Reading a nanobody interface on monooxygenase nsrQ

A glutamate on a helix of nsrQ, a monooxygenase from leotiomyceta, is the most distinctive residue of our site: a negative charge beside a run of hydrophobic side chains, with a strand lying alongside. Our binder is a nanobody. Every structure and binding effect we discuss is computed, and nothing has been measured.

Here is the target: MPAPAEVQAATLEKFIQGWAGWTPDGFLANWSEDCTQKTLPFSSGVPLRTRADTEKLFPVLMSLMSNFTLDIHNVVHDAPQGKAVIYALTKADTPFGPYRNEHAIFLWFNEIGDRVQKIEEMFDAVVMQEFLPKLDKYVADNKMQLGAKFS

Here is the starting nanobody: QVQLQESGGGLVQAGGSLRLSCAASEHTSSINSVGWFRQAPGKEREFVAAIRVILGPTYYADSVKGRFTISRDNAKRTQYLQMSSLKPEDTAVYYCAAIKNYVPKFYTSKVDYWGQGTQVTVSS

Predicted structure:
Amino acid sequence: MPAPAEVQAATLEKFIQGWAGWTPDGFLANWSEDCTQKTLPFSSGVPLRTRADTEKLFPVLMSLMSNFTLDIHNVVHDAPQGKAVIYALTKADTPFGPYRNEHAIFLWFNEIGDRVQKIEEMFDAVVMQEFLPKLDKYVADNKMQLGAKFS
Amino acid sequence: QVQLQESGGGLVQAGGSLRLSCAASEHTSSINSVGWFRQAPGKEREFVAAIRVILGPTYYADSVKGRFTISRDNAKRTQYLQMSSLKPEDTAVYYCAAIKNYVPKFYTSKVDYWGQGTQVTVSS
């Protein structure tokens, strides 16, 4: 039996709040310890990212993205199946140009509904094809390490 | 452009109640949160209450929790602030607010559209 819809909705709101706050700890606060993220489309071949991978990645990645804004366009919540989809747009500034993306984020709640346990996230593939080479070059030029794959 | 029209302010005795309303003009802007701020004479404008348009969670300043209730009719693009157990400290101009982006905290600097304000005066 999935958790009550109200519990799931509260977790969903906290997840979005943590995302909008744009800190590594805030973002991960609503992930379960075993939470994983998979980048879509599957054809991208990006490896599954664990919570531990994200803890390594986000401090560096978020330090490169300033003036972050989040626009939630729509949410579909399927409480009986313990899952939701967030459609959102993001913007930020980086040392290598503006960042803008569009997201469909599929997420699954844990059994008691107080954490997100699984994420599958579709990014704008054209944006990522243009952004990732610039990110990789900047990281290399500045002798930084991301610690895990972003996408 | 979003235009916000407030109504419902006035004079009330301490312990009394008032209900504020704010209607938004028809618009194409994405609005993630709506709410109320207030400004007492000689003080800075401060957050009172907000509601997320899509999911519906509500947020309140500590000073009004348990006494004020925000609600919204999405079909009418109208939010309401039910104020109960009013105190003289609640005397202020109350401003309707709309915020385009999803923001984790409700600061005046994050507000994209303001109403003109409505006076609430609570007599002792």
């Amino acid at each position: 039996m999935p958790a009550p819809a109200e519990v799931q909705a509260a977790t969903l709101e906290k997840f979005i709040q943590g995302w909008a706050g744009w800190t590594p700890d805030g973002f991960l606060a609503n992930w379960s310890e075993d939470c994983t993220q998979k980048t879509l489309p599957f054809s991208s071949g990006v490896p599954l990212r664990t919570r531990a991978d994200t803890e390594k990645l986000f401090p560096v990645l978020m330090s490169l993205m300033s003036n972050f804004t989040l626009d939630i366009h729509n949410v579909v919540h399927d409480a009986p199946q313990g899952k939701a989809v967030i459609y959102a747009l993001t913007k930020a500034d980086t040392p290598f140009g503006p960042y803008r993306n569009e997201h469909a984020i599929f997420l699954w709640f844990n059994e008691i509904g107080d954490r997100v346990q699984k994420i599958e996230e579709m990014f704008d593939a054209v944006v990522m094809q243009e952004f990732l080479p610039k990110l990789d070059k900047y990281v290399a030029d500045n002798k930084m390490q991301l610690g895990a794959k972003f996408s | 452009q979003v235009q916000l029209q407030e109504s419902g302010g006035g004079l009330v005795q301490a312990g009394g109640s008032l209900r504020l309303s704010c209607a938004a003009s028809e618009h194409t802007s994405s609005i993630n949160s709506v709410g109320w701020f207030r400004q007492a004479p000689g003080k800075e404008r401060e957050f009172v209450a907000a509601i997320r348009v899509i999911l519906g969670p509500t947020y309140y300043a500590d000073s009004v929790k348990g006494r004020f209730t925000i609600s919204r009719d999405n079909a009418k693009r109208t939010q309401y602030l039910q104020m109960s157990s009013l105190k003289p400290e609640d005397t202020a101009v109350y401003y309707c607010a709309a915020i385009k982006n999803y923001v984790p905290k409700f600061y005046t600097s994050k507000v994209d559209y303001w109403g003109q304000g409505t006076q609430v005066t609570v007599s002792s």

We number each chain sequentially, without an antibody scheme. The glutamate is target Glu13, and around it gather the binder's Arg52, which forms a salt bridge, Pro57 and Tyr59, all in CDR2, and Tyr102 in CDR3. CDR1 meets the strand at target Asp71 and Ile72. We compare each mutant with the parent sequence, meaning the best design so far.

We begin with S30E, R52Y, Y59V and Y102W. Binder Ser30 hydrogen-bonds to target Asp71, and the other three residues make polar contacts with Glu13. Tyr102 also lies against target Ile16, Gln17, Ala20, Leu70 and Ile72, pairing its backbone with that of Leu70. The mutant scores far below the parent sequence and has no reliable pose. Removing partners of Glu13 while placing an acid near Asp71 plausibly suits this acidic site poorly.

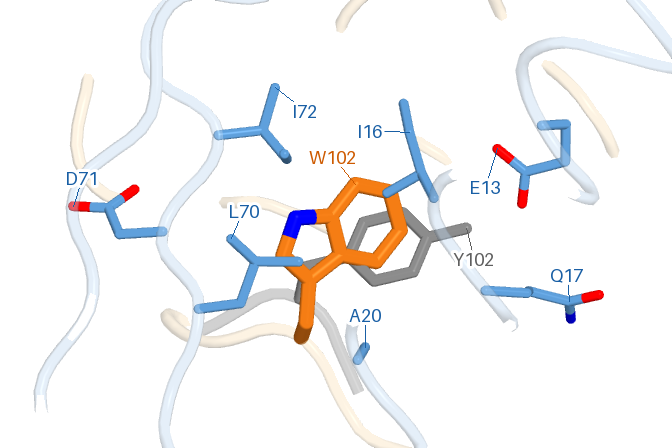
Y102W overlaid on the parent pose, with the old side chain gray, the new one orange, and target residues including Glu13, Ile16 and Leu70 blue. The close-ups each come from a single predicted structure, whose polar contacts are dashed; the text follows the consensus of the predictions, so the two can differ.

Now take P57T and T108V. Binder Pro57 rests on target Glu13, while Thr108 has no lasting target contact. The calculation favors the pair, which gives us a new parent sequence. Thr57 keeps the packing and adds a hydrogen bond to Glu13, something proline cannot donate. That is the likelier explanation, although Val108, still off the interface, could contribute.

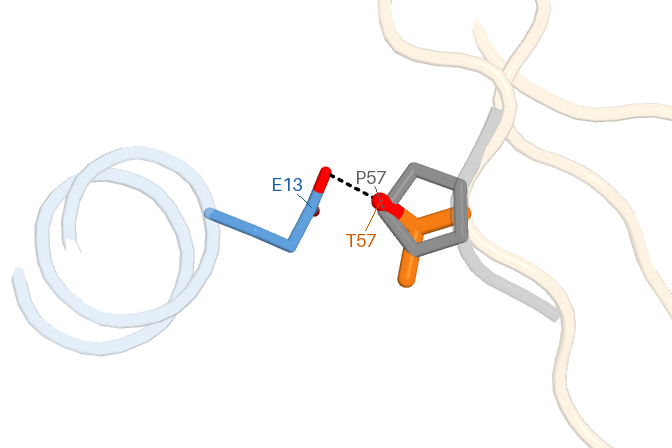
P57T beside target Glu13.

Next come T57P, at that same Glu13 contact, and P104M. Binder Pro104 sits on target Ala20 and Gly21, with a backbone hydrogen bond to Gln17. This mutant scores below the parent sequence. Met104 touches all three, but that hydrogen bond is gone, and Glu13 loses its bonds to binder positions 57 and 59. These polar losses may explain the decline.

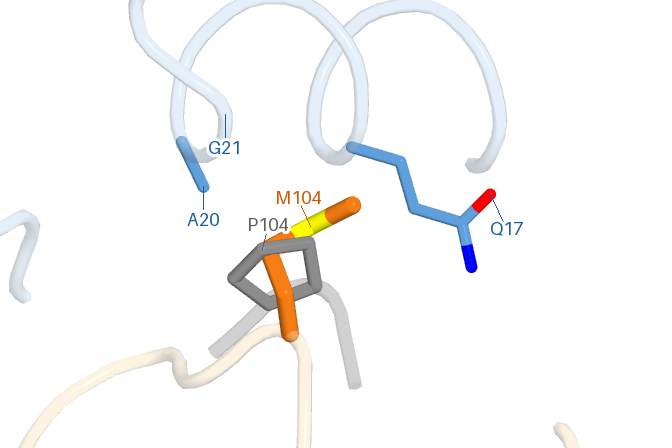
P104M with target Gln17, Ala20 and Gly21.

Consider N32G, I54L, L55V and Y59H. Binder Asn32 hydrogen-bonds to target Asp71 and the Ile72 backbone, and Tyr59 to Glu13. Ile54 covers target Ile72, His73 and Val75, while Leu55 meets Leu12, Glu13 and Val75. The combination is strongly disfavored, and no dependable pose emerges. Glycine cannot supply the amide's bonds, and even conservative swaps may spoil a hydrophobic fit.

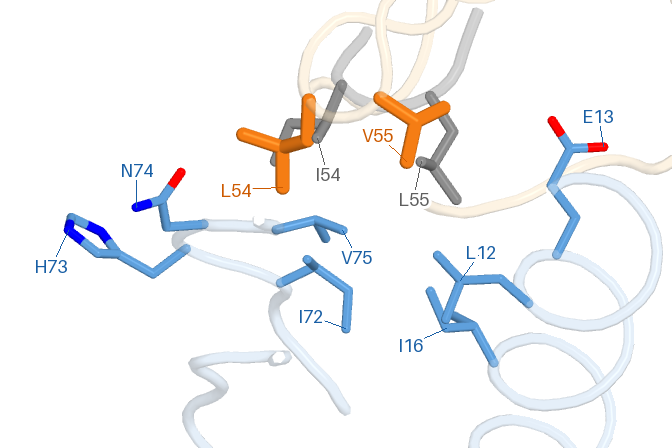
I54L and L55V near target Leu12, Ile72 and Val75.

Another mutant combines I54V, Y59K, N101T and Y102W. Binder Ile54 and Asn101 lie on the target strand, the latter at Thr69, and both tyrosines bond to Glu13. It scores far below the parent sequence and cannot be placed with confidence. Tryptophan may be too bulky between helix and strand, but we cannot separate it from its companions.

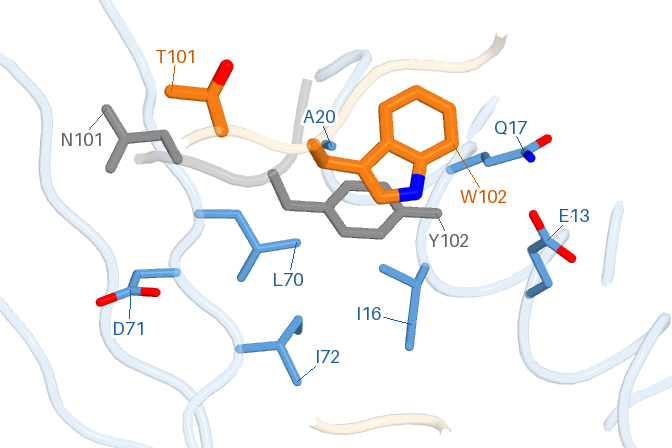
Y102W and N101T with target Glu13, Leu70, Asp71 and their neighbors.

What about L55F with Y102G? Binder Leu55 touches target Leu12, Glu13 and Val75, and Tyr102 spans helix and strand. The calculation strongly disfavors this pair, leaving the pose uncertain. Glycine removes the whole ring, a likely cost that obscures the effect of phenylalanine.

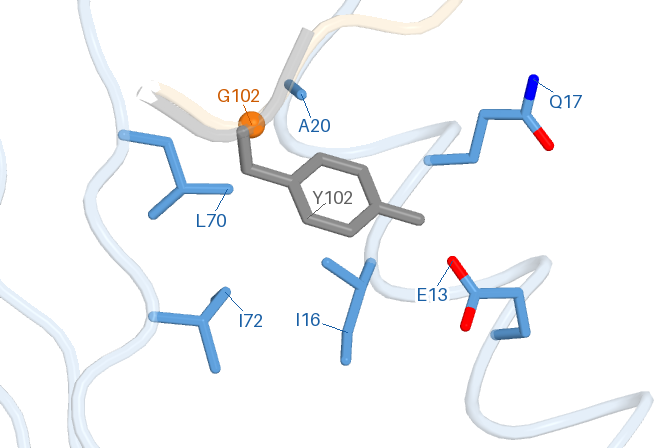
Y102G overlaid on the parent pose, near target Ile16, Ala20 and Leu70.

Y102S changes only the binder tyrosine, with its bond to target Glu13 and its hydrophobic contacts. The mutant scores far below the parent sequence, with no trustworthy pose. Here we can assign the loss to one position. Serine retains a hydroxyl, but is probably too short to reach Glu13 and too small and polar to replace the ring.

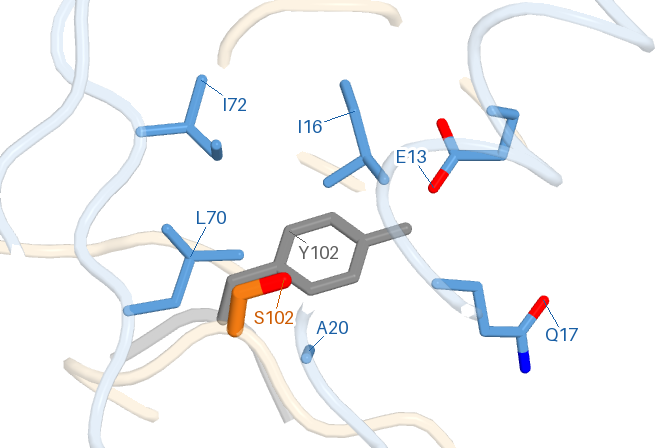
Y102S overlaid on the parent pose, near target Glu13, Ile16 and Ile72.

T57K and Y102R put positive charges in place of two hydrogen-bond partners of target Glu13. The result is heavily disfavored. The nanobody adopts a different pose, where both new side chains form salt bridges with target Glu6, and Arg102 also pairs with Glu13 and touches Ala10. Complementary charge apparently cannot make up for the tyrosine's packing and backbone pairing.

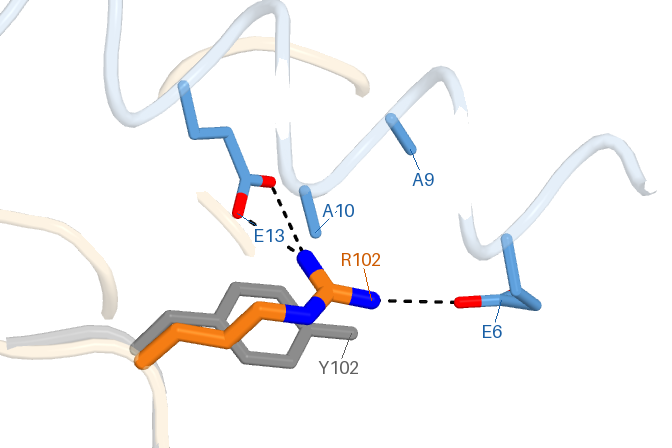
Y102R with target Glu6, Ala9, Ala10 and Glu13, the parent binder overlaid on the mutant's pose.

With I99F we turn to a CDR3 residue that makes no persistent target contact. This mutant scores above the parent sequence and replaces it. Phe99 also stays off the target. Elsewhere, binder Asn32 gains packing against target Ile72, and Tyr59 loses its bond to Glu13. These contacts do not clearly explain the gain; the ring might help support the loop.

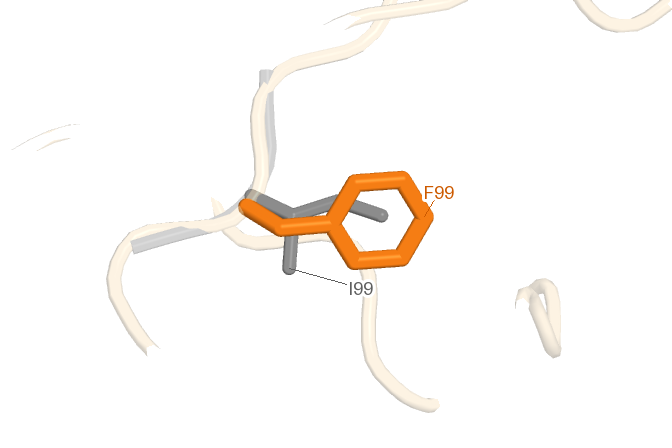
I99F, with no target residue close enough to draw.

Now we have L55Y, K100R, Y102H and P104L. Binder Leu55 touches target Leu12 and Glu13, Lys100 grazes Asp71, Tyr102 bridges helix and strand, and Pro104 covers Ala20 and Gly21. The calculation puts this mutant far below the parent sequence and finds no convincing pose. The more polar histidine may be a poor substitute for tyrosine, though any of the four could contribute.

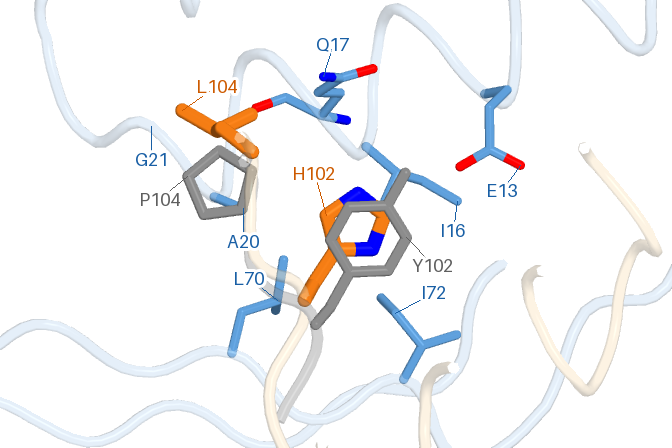
Y102H and P104L overlaid on the parent pose, near target Glu13, Ala20 and Gly21.

In CDR1, S29D changes a serine with no stable target contact, and S30N changes one bonded to target Asp71. The mutant scores about level with the parent sequence, which stays. Asp29 remains off the target, while Asn30 keeps the Asp71 bond, adds one to the Ile72 backbone and touches His73. Extra contacts, we see, need not improve predicted binding.

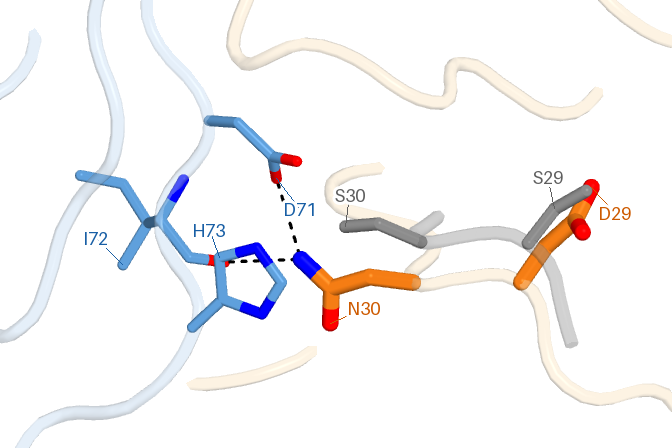
S30N and S29D with target Asp71, Ile72 and His73.

Y102V alone replaces the ring that reaches from target Leu70 to Glu13. It scores below the parent sequence, but keeps a pose. Val102 retains the backbone pairing and packs against target Ile16, Ala20, Leu70 and Ile72, while losing Glu13 and Gln17. Binder Pro104 also loses contacts with the helix. The drop is milder than serine's on the earlier parent, suggesting that hydrophobic packing does part of tyrosine's job, with its reach and hydroxyl supplying more.

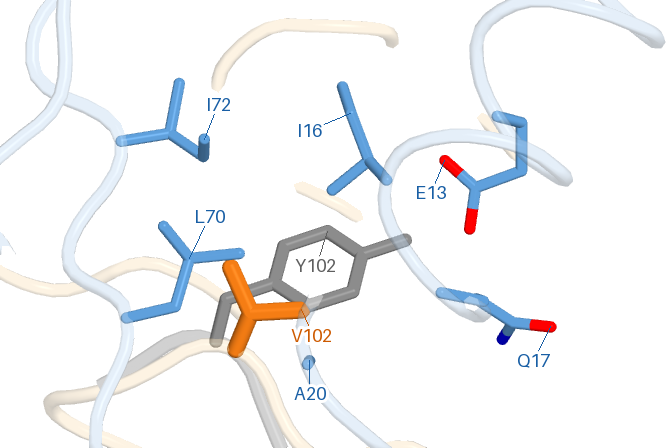
Y102V among target Glu13, Ile16, Ala20, Leu70 and Ile72.

Next, S29D is paired with N101L. Binder Ser29 is off the interface, and Asn101 leans on target Thr69. The calculation has no real preference, so we keep the parent sequence. Asp29 finds no partner, and Leu101 makes the same Thr69 contact, which apparently does not require an amide.

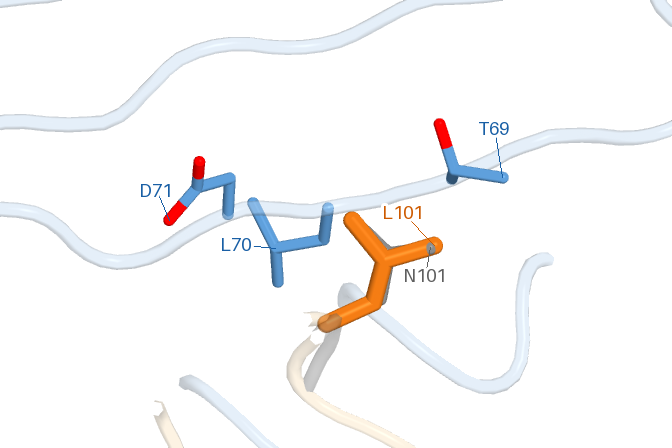
N101L beside target Thr69, Leu70 and Asp71.

Now S29D, S30N and N101L come together with P104V. In the parent, Ser29 is free of the target, Ser30 bonds to Asp71, Asn101 touches Thr69, and Pro104 meets Gln17, Ala20 and Gly21. This mutant is favored, and all four mutations enter the parent sequence. Asn30 again makes its added strand contacts, Leu101 reaches target Asp71 as well as Thr69, and Val104 touches only Ala20. Since the other mutations were neutral in pairs, valine may help, perhaps by letting the loop relax, or the benefit may require the combination.

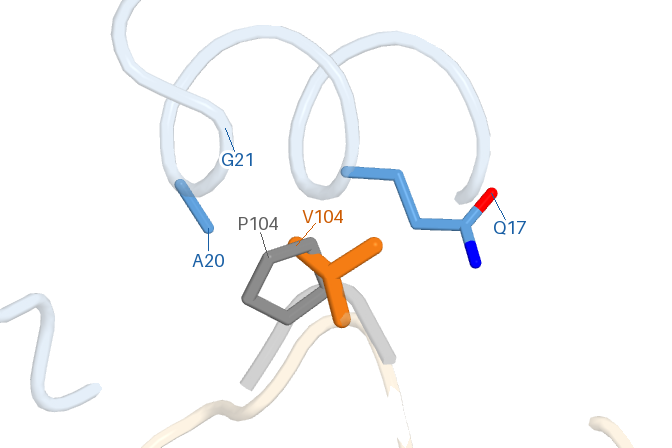
P104V with target Gln17, Ala20 and Gly21.

N30S, T57P, L101N and V104P restore four starting residues. Binder Asn30 and Leu101 currently engage the target strand, Thr57 bonds to Glu13, and Val104 touches Ala20. The mutant scores far below the parent sequence. Pro104 recovers its helix contacts, but position 30 loses Ile72 and His73, position 57 its hydrogen bond, and position 101 Asp71. Together, those contacts seem to matter more than what proline regains.

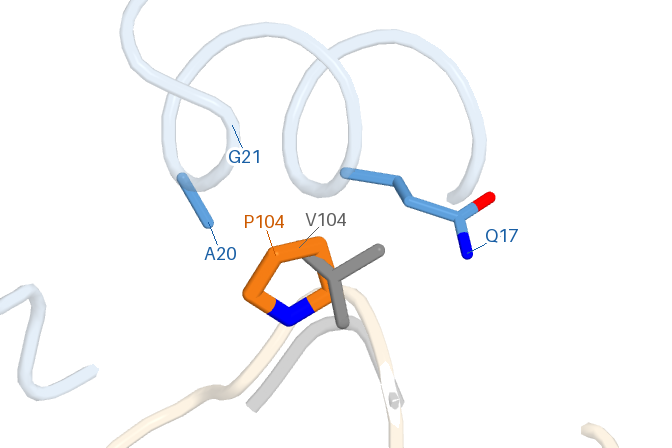
V104P with target Gln17, Ala20 and Gly21.

Take Y59H with Y102D. Binder Tyr59 now only brushes target Glu13 and Gln17, whereas Tyr102 still bonds to Glu13 and packs between helix and strand. The calculation strongly disfavors the mutant and gives no reliable pose. Aspartate would put a negative charge among hydrophobic residues and near Glu13, making it the likelier cause.

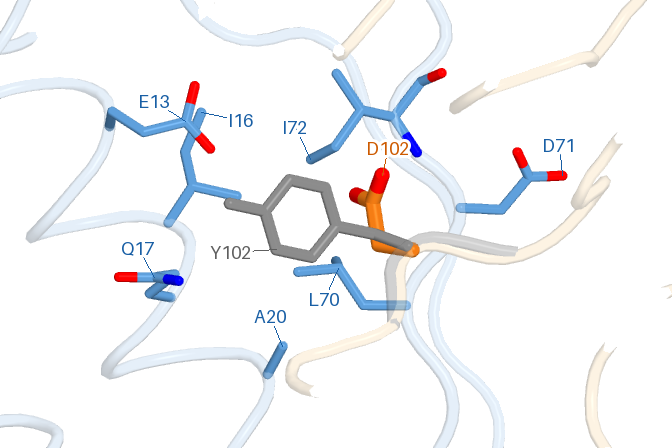
Y102D overlaid on the parent pose, near target Glu13, Ile16 and Asp71.

Our best design therefore carries S29D, S30N, P57T, I99F, N101L, P104V and T108V. It scores far above the start, and its interface is predicted with confidence.

Here is its sequence: QVQLQESGGGLVQAGGSLRLSCAASEHTDNINSVGWFRQAPGKEREFVAAIRVILGTTYYADSVKGRFTISRDNAKRTQYLQMSSLKPEDTAVYYCAAFKLYVVKFYVSKVDYWGQGTQVTVSS

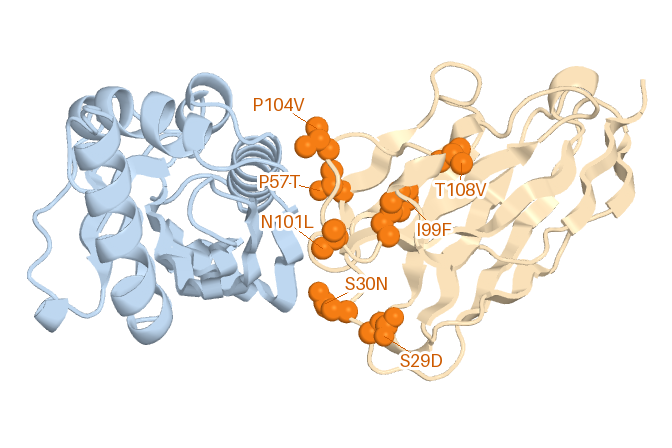
The final complex, with the target pale blue, the binder pale orange, and side chains that differ from the start as orange spheres.

So what does this target want? The predictions favor tyrosine at binder position 102, packing between helix and strand while bonding to target Glu13 and the Leu70 backbone. They favor further partners for Glu13, the charged Arg52 and the small polar Thr57, and neutral amides at 30 and 32 for target Asp71 and the Ile72 backbone. Aliphatic residues complete the preferred interface: Ile54 by target Ile72 and Val75, Leu55 by Leu12, Leu101 by Thr69 and Val104 by Ala20. Most of these are supported only in combination, whereas Phe99 helps on its own without touching the target. The predictions argue against shrinking Tyr102 and, less directly, against charge at that position, proline at 57, or changing several established contacts at once.